Q: A methionine near the end of the target, an RNase H type-1 domain-containing protein from unclassified Elusimicrobiota, meets several side chains of this nanobody binder.

The target is: MKELVLYADGASRGNPGNAGIGVIVYDKTGKVVKTVSKYIGKTTNNVAEYNAFLTAFEEAEKLGAEKIKIFIDSELVFKQYLGEYKINNEALKVLLKKIRERVKVFSNVEVQHILRENNKEADKLANIALNIFEMGGG

The starting binder is: QLQLVESGGGLVQAGGSLRLSCTASGSMNDAGWFRQGPGKEREFVAVIDKDATYAYYVDSVKGRFTISRDNAKNTLYLQMNSLKSEDTAVYYCAAVSDVGEPRVYWGKGTRVTVSS

A model of the two together, with the target as the first chain:
């Protein structure tokens, strides 16, 4: 799969709180080829968003993608990725560094900021992970 | 308060099939199945989202179990095929409430025994 489109979202119940991530991966024809729904422990909203963003890169690499487009709904993550916002949080710096290492493996990377209402499928996946965790007794 | 009632458990030979049902007193958001085998901790089996777009399974049941739902009947299903002795457990239905704050409700469980 040489070209992929990915949507990523992180969710937390509290800030910090139990957190999950969702990633949905489409091929160039619009067919879903992979989904991720994962509990990531207790953390902040921004750490969850960064983990979802990193996971999108990791999944694209595993699928052998050469060109990727990633949609995220976090303005802070998007602006920090672009270098437009300052990062003061050490955990976020570490995550962004990992993301920049992953960017290097692709021949083309495009990242776009979208409205939350246009990221519903990734949001669903993140919440499934949180619901599974809560069903298991936490 | 959401009430969940499981049915369909019983004794079945290895290689056989069973279909579990879980009827809810009202609408469910995400819903799933957990199981507790003899001497084991309760473990996740399968989950399905409200719209039945996404389903996830523990690796040991992939390809053998299918989760589904009928929202008009407030009912969750687990089709269990190619049953193995290690599938022997009490199976619990769990669901997140569809209204208000997310809360998890549990059924009382239904026993599945898989004999050799």
């Amino acid at each position: 799969m040489k070209e992929l489109v990915l949507y990523a979202d992180g969710a937390s119940r509290g800030n910090p709180g139990n957190a999950g991530i969702g990633v949905i991966v489409y091929d160039k024809t619009g067919k879903v080829v992979k989904t991720v729904s994962k509990y990531i422990g207790k953390t902040t909203n921004n750490v969850a968003e960064y983990n979802a963003f990193l996971t999108a890169f990791e999944e694209a690499e595993k699928l052998g993608a050469e060109k990727i487009k990633i949609f995220i709904d976090s303005e802070l993550v998007f602006k920090q990725y672009l270098g437009e916002y300052k990062i003061n949080n050490e955990a976020l710096k570490v995550l962004l560094k990992k993301i920049r290492e992953r960017v290097k493996v692709f021949s083309n990377v495009e990242v776009q900021h979208i409205l939350r209402e246009n990221n519903k499928e990734a949001d669903k996946l993140a919440n499934i992970a949180l619901n599974i965790f809560e069903m298991g007794g936490g | 308060q959401l009430q969940l009632v499981e049915s369909g458990g019983g004794l079945v030979q290895a290689g056989g099939s069973l279909r579990l049902s879980c009827t809810a007193s009202g609408s469910m958001n995400d819903a799933g199945w957990f199981r507790q085998g003899p001497g084991k901790e309760r473990e996740f089996v399968a989950v399905i989202d409200k719209d039945a777009t996404y389903a996830y399974y523990v690796d040991s049941v992939k390809g053998r179990f299918t989760i589904s739902r009928d929202n008009a009947k407030n009912t969750l299903y687990l089709q269990m095929n190619s049953l193995k002795s290690e599938d022997t457990a009490v199976y619990y239905c769990a669901a997140v409430s569809d209204v208000g704050e997310p809360r998890v409700y549990w059924g009382k469980g239904t026993r599945v025994t898989v004999s050799s």

How should I read the mutants?

A: Every structure and outcome here is a computational prediction, with no assay behind it. Each mutant is made from, and compared with, the best design so far. Numbering is sequential along each chain, without an antibody scheme. That methionine, Met135, lies on the mostly helical surface the binder covers.

Q: Does lysine in place of the binder's Tyr54 make a weaker or stronger partner?

A: Weaker, the prediction says. Tyrosine lies against target Ile24, Thr35, Glu121, Lys124, Leu125 and Ile128, spanning strands and helix, and hydrogen-bonds to Glu121. The lysine mutant cannot be placed reliably, so lost packing is only a plausible explanation. Tyrosine stays.

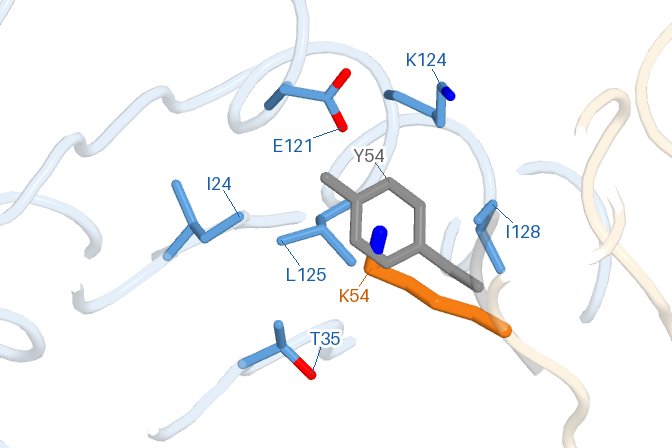
Lysine (orange) in place of Tyr54 (gray), with target residues including Ile24, Glu121 and Lys124 in blue. Only one of the repeated predictions is pictured each time, with dashes for its possible hydrogen bonds; some don't hold up in repeat predictions, and the text doesn't count them.

Q: Does isoleucine in place of Val104 damage binding?

A: It doesn't; predicted binding improves, and isoleucine is kept. Both side chains rest against target Glu134 and Met135, so the extra carbon may fill that space better.

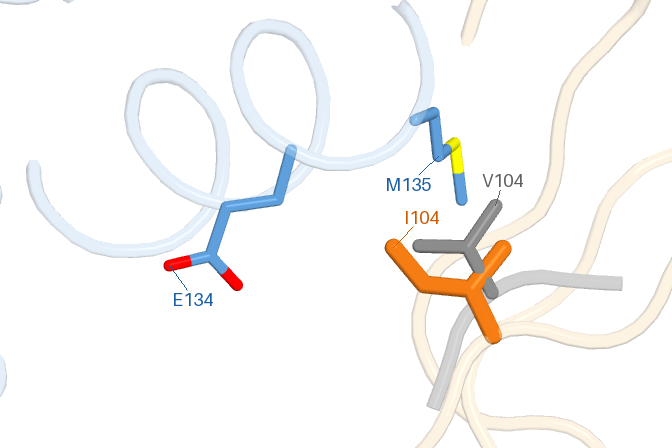
Isoleucine in place of Val104, beside target Glu134 and Met135.

Q: What is the expected effect of arginine in place of Pro102?

A: It is expected to enhance binding greatly, and is carried forward. Proline makes no consistent contact, whereas arginine hydrogen-bonds to target Asn131. Its long reach may outweigh the cost of approaching another positive charge, target Arg13.

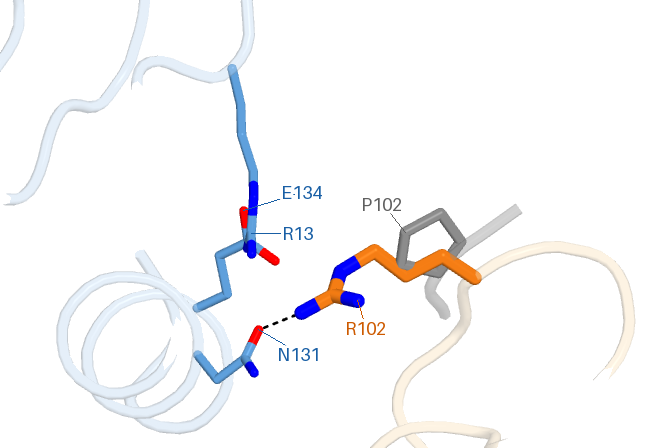
Arginine in place of Pro102, with target Arg13, Asn131 and Glu134.

Q: Is threonine in place of Arg102 an improvement or a regression?

A: A large predicted regression, so arginine stays. Threonine only grazes target Arg13 and Asn131, and the hydrogen bond disappears. Like proline, it seems too short to engage this surface.

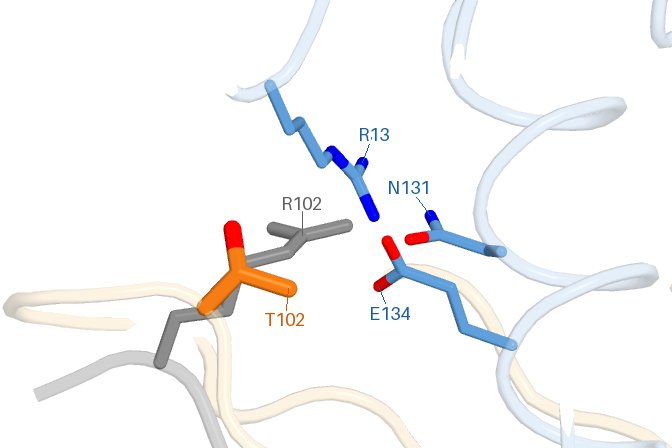
Threonine in place of Arg102, with target Arg13, Asn131 and Glu134.

Q: Would glycine in place of Ala52 help or hurt?

A: Neither, really, in the prediction. Neither residue touches the target consistently, which may explain why the methyl group matters little. Alanine remains.

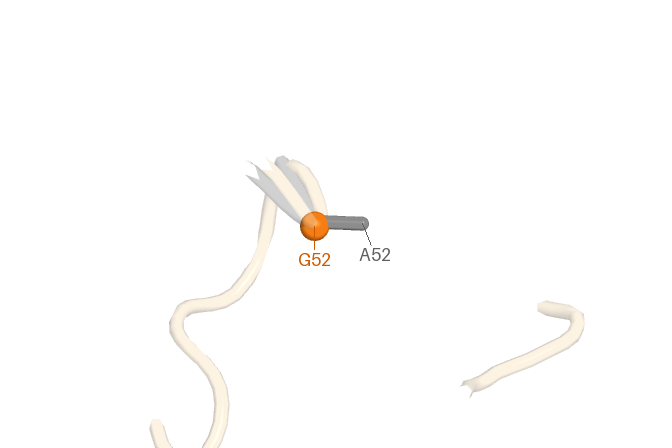
Glycine in place of Ala52, with no target residue near enough to draw.

Q: Does tyrosine in place of Ala94 make a weaker or stronger partner?

A: Far weaker, as modelled, and it is dropped. Alanine sits against target Met135, while the tyrosine mutant has no dependable placement. The ring may be too bulky, though no contacts confirm that.

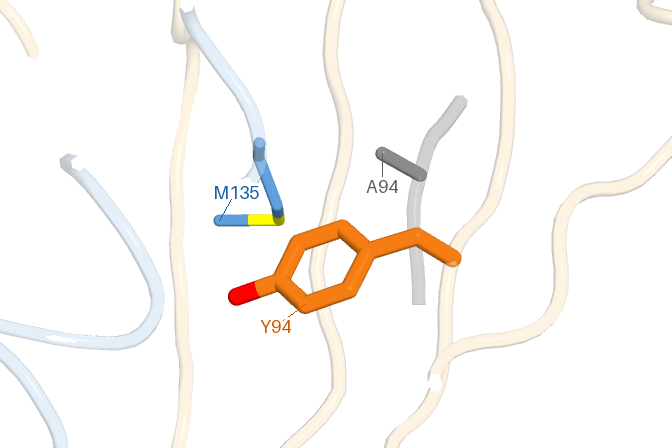
Tyrosine in place of Ala94, beside target Met135.

Q: Does glycine in place of Tyr54 damage binding?

A: It does; predicted binding suffers badly, so tyrosine stays. Glycine holds none of the ring's contacts. Binder Tyr56 also loses its hydrogen bond to target Thr35 and its contact with Ser37, suggesting that Tyr54 helps seat its neighbour.

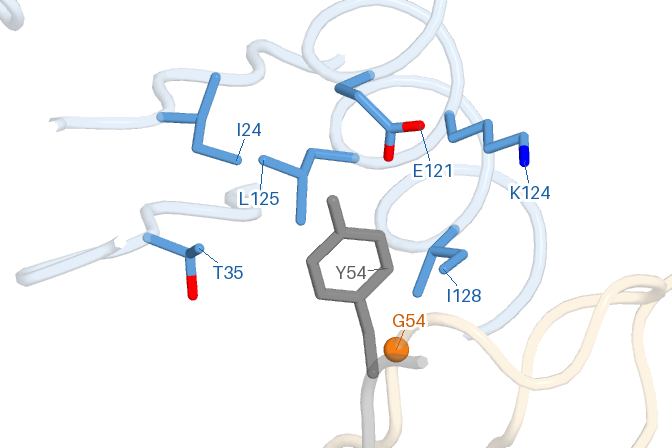
Glycine in place of Tyr54, with target Ile24, Thr35, Glu121 and Leu125.

Q: What should I expect from glutamate in place of Asp49?

A: Greatly diminished binding is predicted, and aspartate remains. In the best design so far, aspartate forms a salt bridge with target Lys124 and touches Ile128. Glutamate, one carbon longer, does the same, so the contacts don't explain the loss.

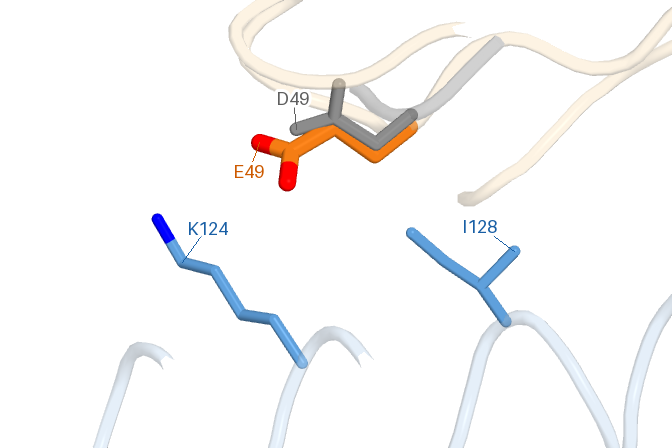
Glutamate in place of Asp49, beside target Lys124 and Ile128.

Q: Is tyrosine in place of Ile104 an improvement or a regression?

A: A predicted improvement, giving a new best design so far. Tyrosine keeps the packing against target Glu134 and Met135, reaches Asn131, and hydrogen-bonds to Arg13 and Glu134. A ring with a polar tip seems to suit this partly greasy, partly charged patch. Meanwhile, binder Val96 takes over from Ala94 in touching target Met135, and binder Arg102 loses its hydrogen bond to target Asn131, so that bond appears dispensable here.

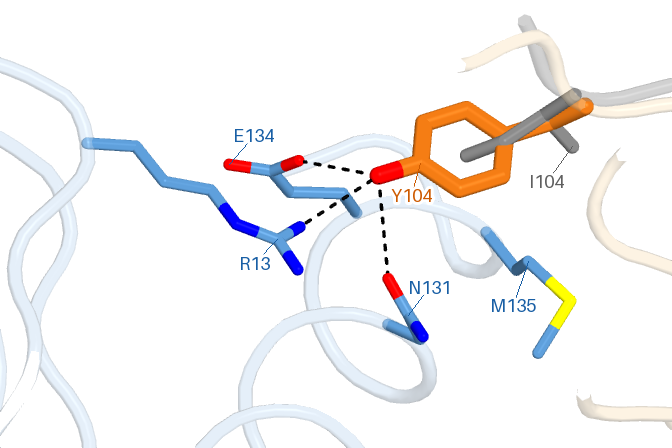
Tyrosine in place of Ile104, with target Arg13, Asn131, Glu134 and Met135.

Q: Would asparagine in place of Tyr54 help or hurt?

A: Hurt, by the prediction, and it is set aside. Of tyrosine's target partners, asparagine retains only Leu125. A small polar amide probably cannot cover the hydrophobic surface or reach target Glu121.

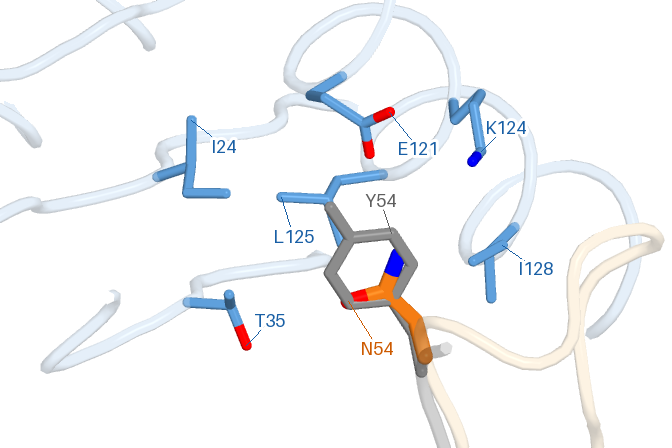
Asparagine in place of Tyr54, with target Glu121, Lys124, Leu125 and Ile128.

Q: And threonine in place of Tyr54: weaker or stronger?

A: Weaker, as computed, so tyrosine remains. Threonine touches target Lys124, Leu125 and Ile128 but misses Ile24, Thr35 and Glu121. Binder Val47 gains contact with target Ile128, and binder Thr53 hydrogen-bonds to target Lys124. However, binder Phe34 leaves target Gly136, and binder Tyr56 loses its Thr35 bond and Leu125 contact on the target. The rearrangement apparently cannot make up for the ring.

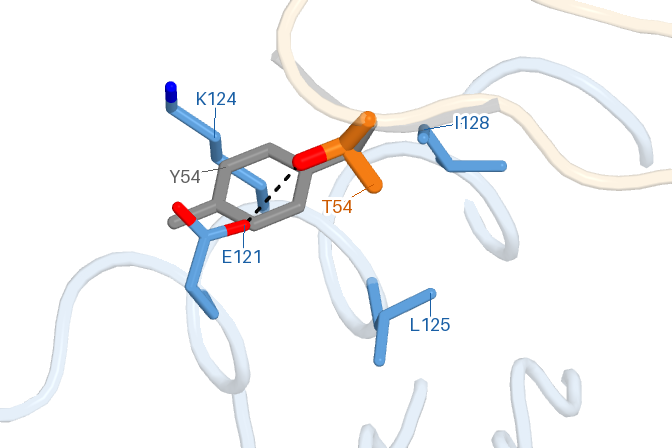
Threonine in place of Tyr54, the old binder overlaid on the new pose, with target Glu121, Lys124, Leu125 and Ile128.

Q: Does tryptophan in place of Asp30 damage binding?

A: It does; modelled binding suffers severely, and aspartate stays. Tryptophan trades a hydrogen bond to target Asn131 for packing against Lys124, Ile128 and Asn131. Elsewhere, binder Asp51 loses its salt bridge to target Lys124, binder Tyr54 its contact with target Ile24, and binder Tyr56 its bond to target Thr35. The added bulk may push the binder out of position.

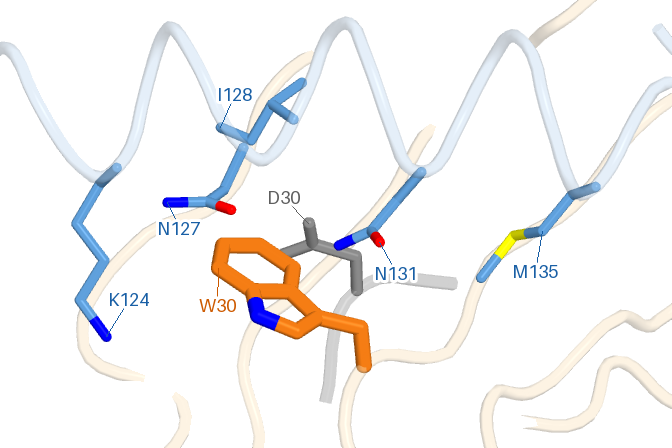
Tryptophan in place of Asp30, with target Lys124, Ile128 and Asn131.

Q: What is the expected effect of leucine in place of Tyr56?

A: Essentially none is expected, and tyrosine is retained. Leucine keeps contact with target Ile128 but gives up Ser37, Leu125 and the hydrogen bond to Thr35. Perhaps hydrophobic cover of Ile128 is what counts here.

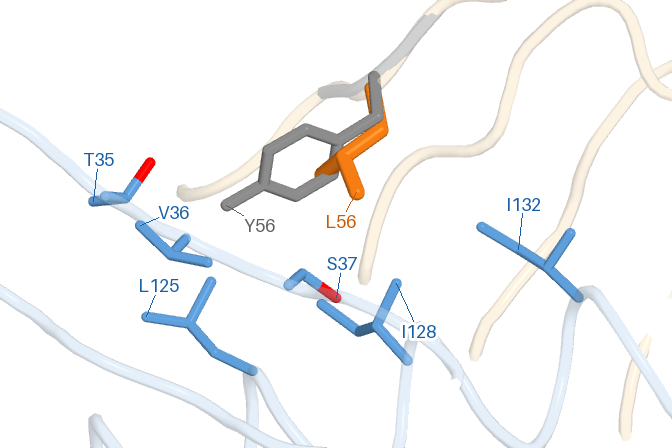
Leucine in place of Tyr56, with target Thr35, Ser37, Leu125 and Ile128.

Q: Is threonine in place of Val99 an improvement or a regression?

A: Neither; it is predicted to perform on par, and valine stays. These similarly shaped residues both lack lasting target contact, so the added hydroxyl presumably changes little.

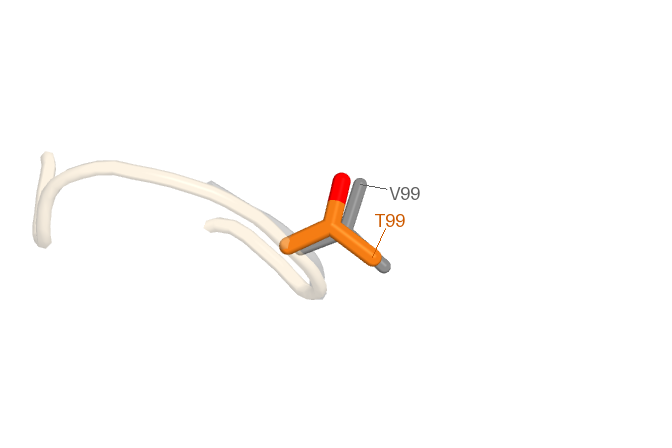
Threonine in place of Val99, with no target residue near enough to draw.

Q: Would tryptophan in place of Asp49 help or hurt?

A: Hurt, and greatly, according to the prediction, so it is discarded. Tryptophan still touches target Lys124 and Ile128 but cannot form the salt bridge. Binder Tyr54 loses target Ile24, while binder Tyr56 gains target Ile132 but loses Leu125 and the Thr35 bond. Since glutamate also fares badly with the charge intact, this position probably favors a short side chain.

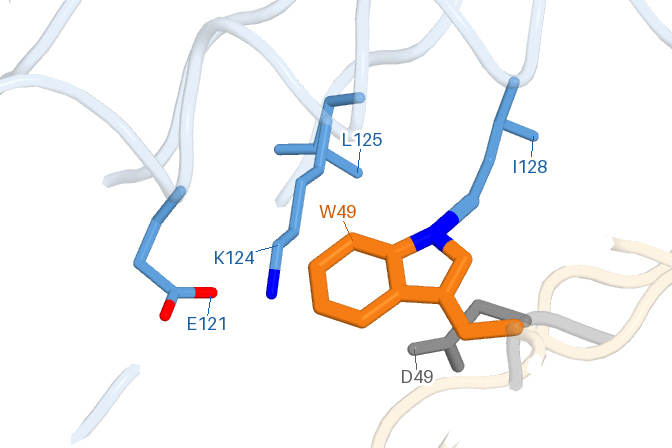
Tryptophan in place of Asp49, with target Glu121, Lys124, Leu125 and Ile128.

Q: Which design comes out best overall?

A: The one with arginine in place of Pro102 and tyrosine in place of Val104. Its predicted binding is far better than the start's, and its interface is modelled with confidence.

Its sequence is: QLQLVESGGGLVQAGGSLRLSCTASGSMNDAGWFRQGPGKEREFVAVIDKDATYAYYVDSVKGRFTISRDNAKNTLYLQMNSLKSEDTAVYYCAAVSDVGERRYYWGKGTRVTVSS

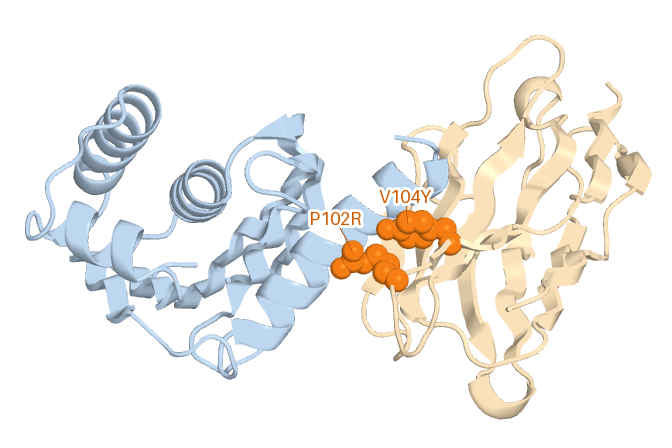
The final complex, target pale blue and binder pale orange, with binder Arg102 and Tyr104 as orange spheres.

Q: What does this target want from a binder?

A: The predictions favor tyrosine at binder position 54, bridging the target's strands and helix, and at 104, combining packing with hydrogen bonds. They favor arginine's reach at 102, and compact aspartates at 49 and 30, facing target Lys124 and Asn131 respectively. Position 56 accepts tyrosine or leucine. Binder Phe34 and Trp106 cover target Met135, and binder Phe44 and Val47 cover target Ile132, though no mutant tests them.

The predictions argue against replacing the ring at 54 with a small or charged side chain, shortening 102, lengthening 49, or putting a large aromatic at 30 or 94.